The target was the UPF0178 protein skT53_11550 from Effusibacillus: MYIITIWVDADGCPRRVVETAKRLAAENQVRCWTVSNFHHQIEGEFHITVDDTSQSADLYILNRCQLGDLVITQDIGLAALVLGKKCRALGIYGQEYREDTIDLILEMREGAAKHRRAGGRTKGPKRRTEADDAAFETALDHILKNG

The starting antibody Fv, numbered sequentially along each chain, was: VH: EVQLQESGPSLVKPSQTLSLTCSVTGDSISNKEWSWIRKFPGNKLEYMGYIFGEKVTIYHPSLKSRISITRDTSKNQYYLQLNSVTTEDTATYYCASQQLDVWGAGTTVTVSS VL: DIVLTQSPATLSVTPGDSVSLSCRASQSILRVLHWYQQKSHESPRLLIKYISQSLSGIPSRFSGSGSGTDFTLSINSVETEDFGMYFCQQDYNLPWTFGGGTKLEIK

The two are predicted to dock like this:
């Protein structure tokens, strides 16, 4: 089944991820919508600007996405919800979320958050690299060409 | 069962503002898209626009300068305002749900002196 | 704007006939094409979304096909309740647009 529409949760996506998603969608003749709050400077054709609450873009995407759509997001909670609607979900590092593993990923995040609340430390996020961009591009290209 | 019902004037004079209300029952209007569509004499349909949330609106470019779609979640209603109407705005106006799968009954508005 | 051109404008048939209604887009809209029925004195009713996905409760005699710029709604063995207007609609890109419609009428 071909990807019908790519939805980009642009509020948390690096500019390079958004640019790559638009380019690969065009090359594969797939519609790509970007969604952001009005604090982002993404304008133009195939873009939706939502209100400035932290969850508004997520809610808009969840409302619009349907069977056969791909959602690009760093929000694992949104990823879990769209998987429940039989959409696919791809992270900004090229990780495709799956129903059979998403609960474990959520549990790992909750464990790390609980550890920090108890005064422990977890390793903070690394600065994004060119390898991260390449991994994302490779994963998205594979999804669009192979379904 | 979701139901939509349009209400408002059936006659509006040229240059005035057309204001319509869509009342929604059977579902909350929060976090969904709600549309206005009109059907001209001669069976031509025009998608006028939609609202999602408080600020996300999409309007047909030909109407952009004179259309406003708003909502009131406490009344579970959303609204169409069309400024500076002419006889060419005579049509049957429909409200409709996100996927255009549930429509109101329609309300016919005539713009005439 | 993406223009959807429907043909024929009117199609006169006898109940039991099978018919095809055409919708052509002015540019590719991929698979983002939907079909509506509007009977006399009623509101439009969504029949099919994304070319061929029938809504719940739609009779199996209705089917859709096509891609890109050329789309077809087929009705196998037209019944008396099928007479009315049929519209195609795209929400591929803004503004969303409807076709001009095909009137299906009794011969």
């Amino acid at each position: 089944m071909y990807i019908i529409t790519i939805w980009v949760d642009a509020d948390g996506c690096p500019r390079r991820v958004v640019e790559t998603a638009k380019r690969l969608a065009a090359e594969n003749q797939v519609r790509c919508w970007t969604v952001s709050n009005f604090h982002h400077q993404i304008e133009g054709e195939f873009h939706i600007t939502v209100d400035d609450t932290s969850q508004s873009a997520d809610l808009y995407i969840l409302n619009r996405c349907q069977l056969g759509d791909l959602v690009i997001t760093q929000d694992i909670g949104l990823a879990a919800l769209v998987l429940g609607k039989k959409c696919r979900a791809l992270g900004i590092y090229g990780q495709e979320y799956r129903e059979d593993t998403i609960d474990l990923i959520l549990e790992m995040r909750e464990g790390a958050a609980k550890h920090r609340r108890a005064g422990g430390r977890t390793k903070g996020p690394k600065r994004r690299t060119e390898a991260d961009d390449a991994a994302f591009e490779t994963a998205l290209d594979h999804i669009l060409k192979n379904g | 069962e979701v139901q939509l019902q349009e209400s408002g004037p059936s006659l509006v004079k040229p240059s005035q503002t057309l204001s319509l209300t869509c009342s929604v029952t059977g579902d909350s209007i929060s976090n969904k898209e709600w549309s206005w569509i009109r059907k001209f004499p001669g069976n031509k349909l025009e998608y006028m626009g939609y609202i999602f949330g408080e600020k996300v609106t999409i309007y047909h470019p030909s109407l952009k300068s004179r259309i406003s779609i708003t909502r009131d979640t406490s009344k579970n209603q959303y609204y169409l305002q069309l400024n500076s109407v002419t006889t060419e705005d005579t049509a049957t106006y429909y409200c409709a749900s996100q996927q255009l799968d549930v429509w109101g009954a329609g309300t016919t508005v005539t713009v005439s002196s | 704007d993406i223009v959807l051109t429907q043909s024929p404008a009117t199609l006169s048939v006898t109940p039991g006939d099978s018919v095809s209604l055409s919708c052509r887009a002015s540019q590719s809209i991929l698979r983002v094409l939907h079909w509506y029925q509007q009977k006399s004195h009623e509101s439009p009713r969504l029949l099919i979304k994304y070319i061929s996905q029938s809504l719940s409760g739609i009779p199996s005699r209705f089917s859709g096909s096509g891609s890109g710029t050329d789309f077809t709604l087929s009705i196998n063995s037209v019944e008396t309740e099928d007479f009315g207007m049929y519209f195609c609609q795209q929400d591929y890109n803004l503004p969303w647009t409807f076709g001009g419609g095909t009137k299906l009428e009794i011969k």

All structures and binding effects described here were computed, and none was measured experimentally.

## Variant 1

The starting design served as the first template. VH Tyr50→Thr replaced a hydrogen-bond partner of target Tyr60, and VH Val56→Arg replaced a residue lying against target Val50. Predicted affinity decreased, and the complex could not be modelled reliably. Threonine may have been too short to reach the target, or arginine too bulky for its site.

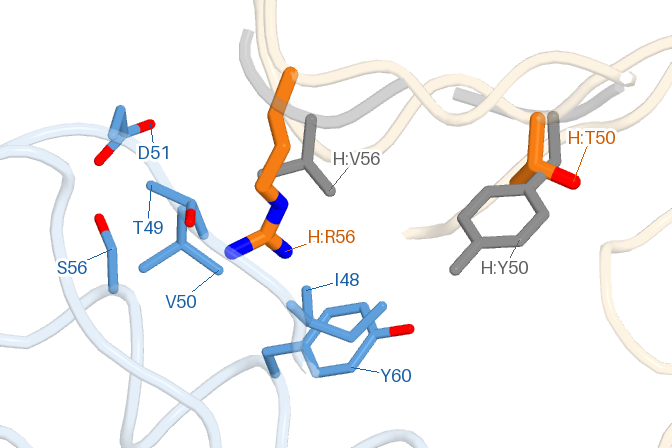
VH Tyr50→Thr and Val56→Arg are overlaid on the template's pose near target Val50 and Tyr60, with old side chains gray, new ones orange and target residues blue. In every panel, a dashed line is a polar contact in that particular model; a bond that most other predictions lack is treated as absent in the text.

## Variant 2

VH Ile58→Ala and VL Leu30→Gly trimmed two side chains, the first touching target Ile48 and the second target Gln29 and Val30. Computed binding stayed about level, and the template was kept. Most of that packing vanished, as did a backbone hydrogen bond from VL Tyr92 to target Arg31. A new salt bridge between VL Asp91 and that arginine may have compensated.

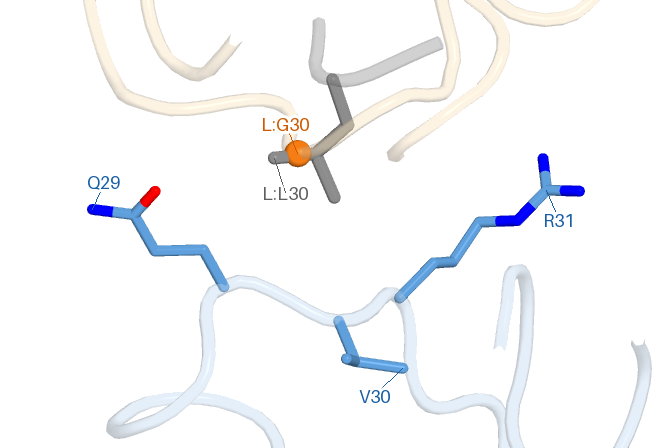
VL Leu30→Gly is shown with target Gln29, Val30 and Arg31.

## Variant 3

VL Tyr92→Asp changed a residue that packed against target Arg31 and Phe46 and made a backbone hydrogen bond to the arginine. The replacement was computed to be unfavorable, and no dependable binding geometry emerged. The ring's broad surface probably offered more than a negative charge near the arginine could.

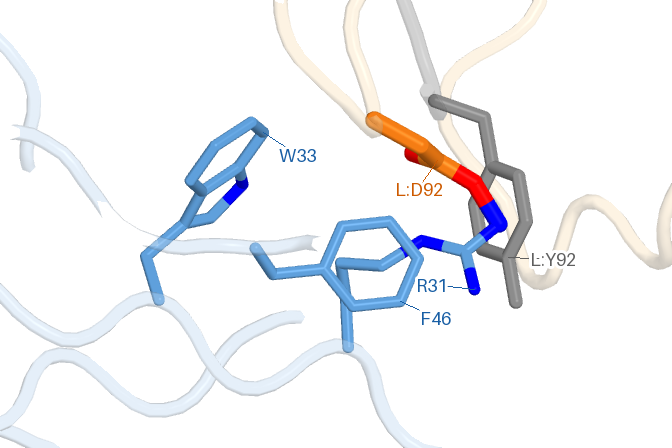
VL Tyr92→Asp is shown with target Arg31, Trp33 and Phe46.

## Variant 4

VH Phe52→Tyr added a hydroxyl to a ring resting on target Leu59, Tyr60 and Asn63. Alongside it, VL Asp91→Glu lengthened a residue with a salt bridge to target Arg64 and a backbone hydrogen bond to target Arg31. Predicted affinity was lower, and the antibody's placement became uncertain. Both replacements were conservative, suggesting that at least one site had little room to spare.

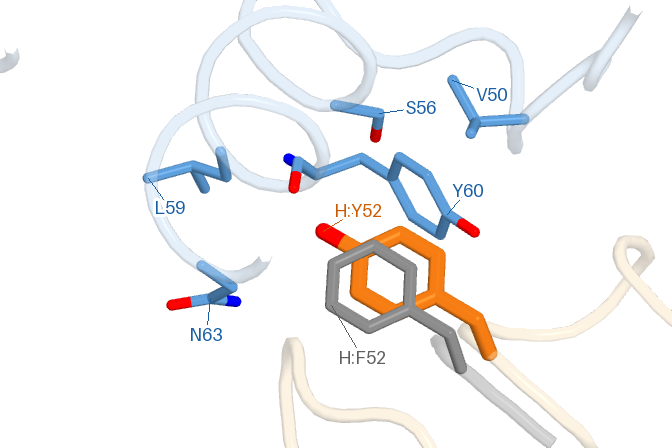
VH Phe52→Tyr is shown with target Leu59, Tyr60 and Asn63.

## Variant 5

VH Lys55→Arg exchanged one positive side chain for another where lysine lay against target Asp51. Predicted affinity was essentially unchanged, so lysine stayed. Arginine only grazed the aspartate, apparently adding nothing useful in this template.

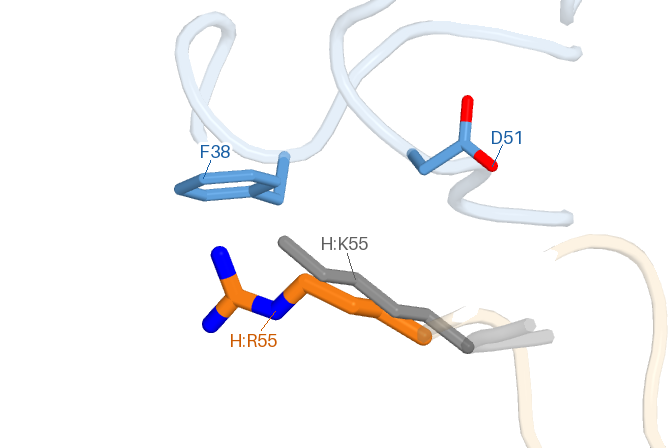
VH Lys55→Arg is shown with target Phe38 and Asp51.

## Variant 6

VH Glu33→Ser removed a carboxylate from a residue that touched target Tyr60 and Arg64, hydrogen-bonding to the first and forming a salt bridge with the second. Computed binding went down, leaving no trustworthy model of the contacts. This template probably relied on those bonds, which a short, neutral serine could not reproduce.

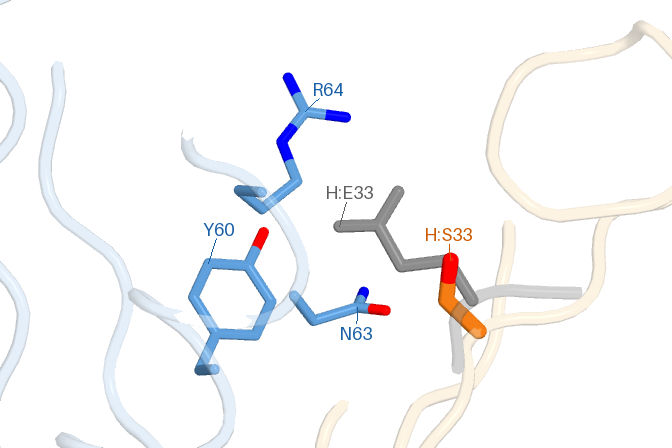
VH Glu33→Ser is overlaid on the template's pose near target Tyr60, Asn63 and Arg64.

## Variant 7

VL Lys49→Gly removed a framework side chain that only brushed target Gln66. Predicted affinity decreased, and the binding mode was poorly defined. So marginal a contact did not explain the result, although lysine may have supported the neighboring loop.

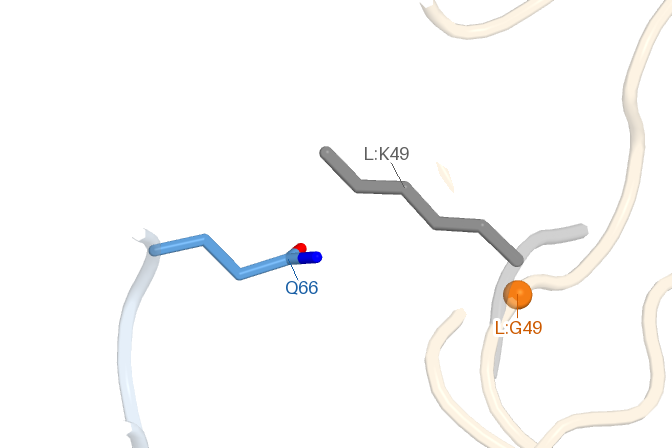
VL Lys49→Gly is shown with target Gln66.

## Variant 8

VH Tyr50→Glu put an acid in place of the ring hydrogen-bonded to target Tyr60. Predicted affinity increased, and this variant became the template. Glutamate formed a salt bridge with target Arg64, a charge pairing that was probably worth more than the tyrosine's hydrogen bond. The threonine tried earlier had lacked both the charge and the reach.

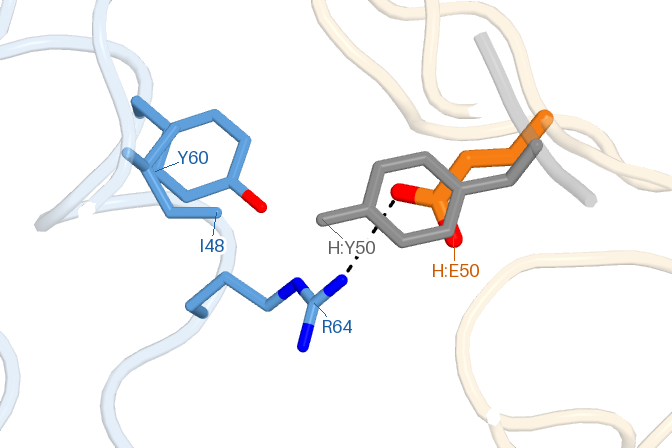
VH Tyr50→Glu is shown with target Ile48, Tyr60 and Arg64.

## Variant 9

VH Gly53→Glu and Glu54→Lys changed adjacent CDR-H2 residues, neither of which touched the target consistently. The pair was computed to be favorable and was carried forward.

VH Lys54 made a backbone hydrogen bond to target Asp51, which VH Glu53 just reached. Nearby, VH Glu50 gained a hydrogen bond to target Tyr60, VH Glu33 traded its salt bridge with target Arg64 for a hydrogen bond to target Asn63, and VH Val56 lost contact with target Val50. The benefit may have come from this wider rearrangement and could not be assigned to either replacement.

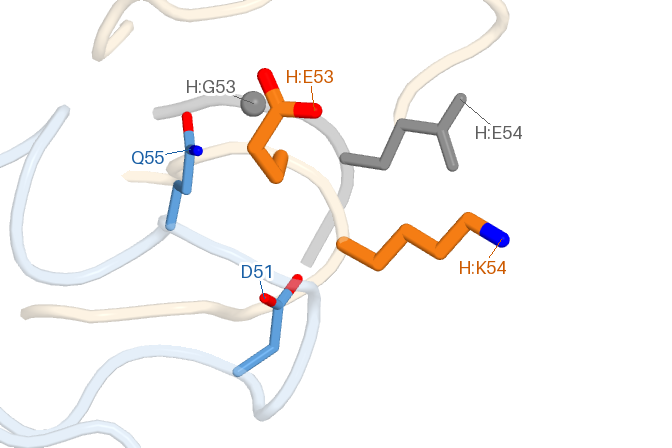
VH Gly53→Glu and Glu54→Lys are shown with target Asp51 and Gln55.

## Variant 10

VH Lys55→Asn shortened a residue that now lay along target Thr49, Val50 and Asp51, while VL Tyr50→Thr removed a ring that packed against and hydrogen-bonded to target Gln66. Computed binding went down sharply, with no convincing model of the complex. One or both shorter side chains probably fell out of reach of their partners.

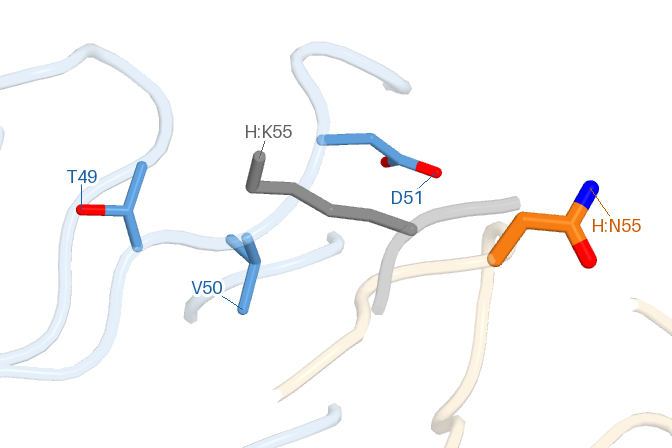
VH Lys55→Asn is overlaid on the template's pose near target Thr49, Val50 and Asp51.

## Variant 11

VH Lys55→Arg returned, this time with VL Val32→Ile. The lysine had contacted target Thr49, Val50 and Asp51, and the valine target Arg31. Predicted affinity was higher, and both replacements entered the template.

VH Arg55 kept the lysine's contacts, reached target Phe38 and hydrogen-bonded to the backbone of target Thr49. VL Ile32 stayed against target Arg31, now joined by VL Leu30, while VL Arg31 met target Tyr2. Arginine had been neutral in variant 5, so the altered CDR-H2 may have positioned it better, or isoleucine may have supplied the gain.

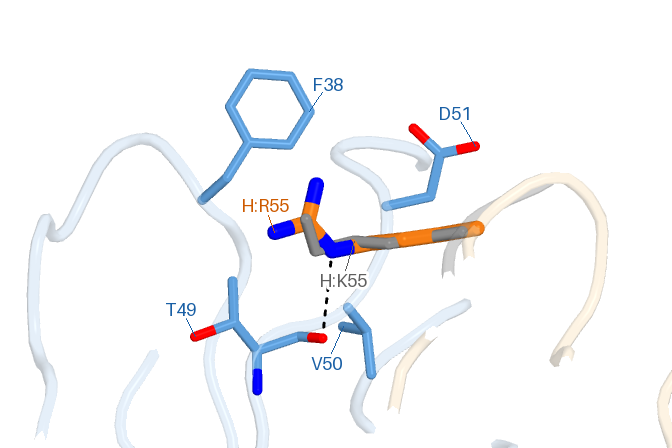
VH Lys55→Arg is shown with target Phe38, Thr49, Val50 and Asp51.

## Variant 12

VH Glu33→Gly removed a side chain that now touched target Tyr60 and Asn63 and hydrogen-bonded to the latter. Computed binding went up, making this the new template.

Glycine barely reached target Asn63, but CDR-H3 adjusted: VH Gln98 settled against target Arg64, and VH Gln99 took over its hydrogen bond to the backbone of target Asn63. The contrast with serine in variant 6 probably reflected context. With VH Glu50 now pairing with target Arg64, the older glutamate may have become dispensable or even crowded the site.

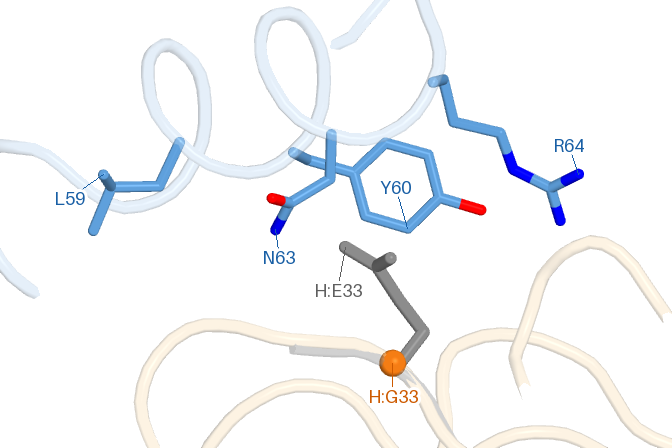
VH Glu33→Gly is shown with target Tyr60, Asn63 and Arg64.

## Variant 13

VH Gln99→Leu replaced the residue bonded to the backbone of target Asn63, and VL Leu30→Tyr enlarged one touching target Gln29, Val30 and Arg31. Predicted affinity held roughly steady, and neither was adopted. VH Leu99 packed against target Arg64, perhaps offsetting the lost hydrogen bond, while VL Tyr30 simply kept the same partners.

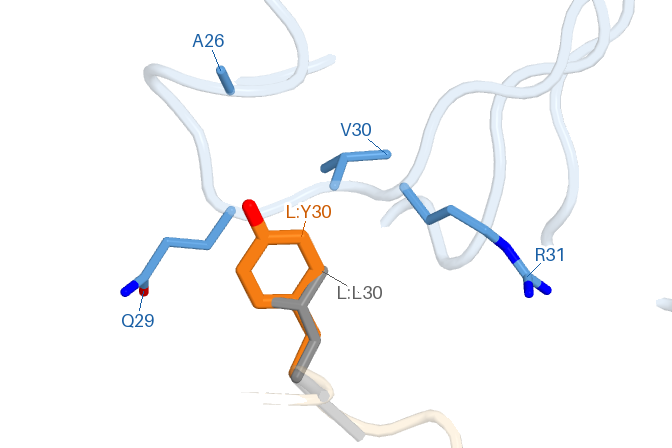
VL Leu30→Tyr is shown with target Gln29, Val30 and Arg31.

## Variant 14

VH Glu53→Ser shortened a residue that by now touched and hydrogen-bonded to target Ser56, and VH Gln98→Ser shortened the one against target Arg64. Together they were computed to be strongly unfavorable.

VH Ser53 made no lasting contact, and VH Ser98 hydrogen-bonded to target Asn63. VH Glu50 lost its hold on target Tyr60, and VH Asn31 its backbone hydrogen bond to target Asn63. New contacts elsewhere with target Asn63 and Val50 apparently could not make up for these losses.

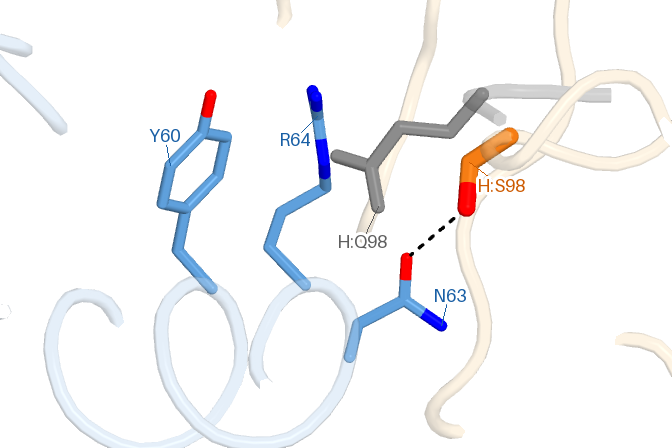
VH Gln98→Ser is shown with target Tyr60, Asn63 and Arg64.

## Variant 15

VH Asn31→Tyr enlarged a residue that touched target Leu59 and made a backbone hydrogen bond to target Asn63. VH Phe52→Ser removed the ring lying across target Ser56, Leu59 and Tyr60. Predicted affinity was far lower, and the contacts could not be modelled with confidence. Lost aromatic packing was a plausible cause, though the added tyrosine may also have clashed.

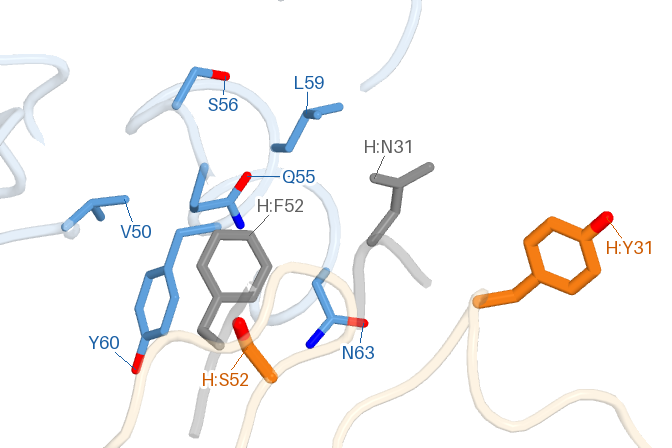
VH Asn31→Tyr and Phe52→Ser are shown with target Ser56, Leu59, Tyr60 and Asn63.

## The final design

Variant 12 was the best overall, with a confidently modelled interface and far higher predicted affinity than the starting design. It carried VH Glu33→Gly, Tyr50→Glu, Gly53→Glu, Glu54→Lys and Lys55→Arg, plus VL Val32→Ile.

Its sequence was: VH: EVQLQESGPSLVKPSQTLSLTCSVTGDSISNKGWSWIRKFPGNKLEYMGEIFEKRVTIYHPSLKSRISITRDTSKNQYYLQLNSVTTEDTATYYCASQQLDVWGAGTTVTVSS VL: DIVLTQSPATLSVTPGDSVSLSCRASQSILRILHWYQQKSHESPRLLIKYISQSLSGIPSRFSGSGSGTDFTLSINSVETEDFGMYFCQQDYNLPWTFGGGTKLEIK

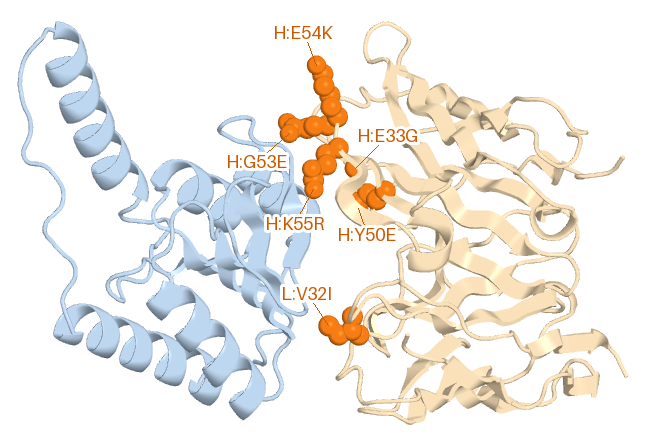
The final complex is shown with the target pale blue, the binder pale orange and side chains that differ from the start as orange spheres.

Against the target helix from Ser56 to Arg64, the predictions favored glutamate at VH 50 to engage target Tyr60 and Arg64, phenylalanine at VH 52 for packing, and long polar side chains at VH 53 and 98. Glycine at VH 33 was favored once VH Glu50 supplied the salt bridge.

Along the target strands, they favored a long positive side chain at VH 55 near target Thr49, an aromatic ring at VL 92 against target Arg31 and Phe46, and a branched hydrophobic residue at VL 32. VL Tyr50 covered target Ile4 and Gln66, while VL Leu94 and Trp96, never varied, covered target Trp33. VH 58, VH 99 and VL 30 appeared more tolerant.

The predictions argued against aspartate at VL 92 and glycine at VL 49. They also disfavored shortening VH 52, 53, 55 or 98 or VL 50, and enlarging VH 31, VH 52 or VL 91, although those warnings came only from paired replacements.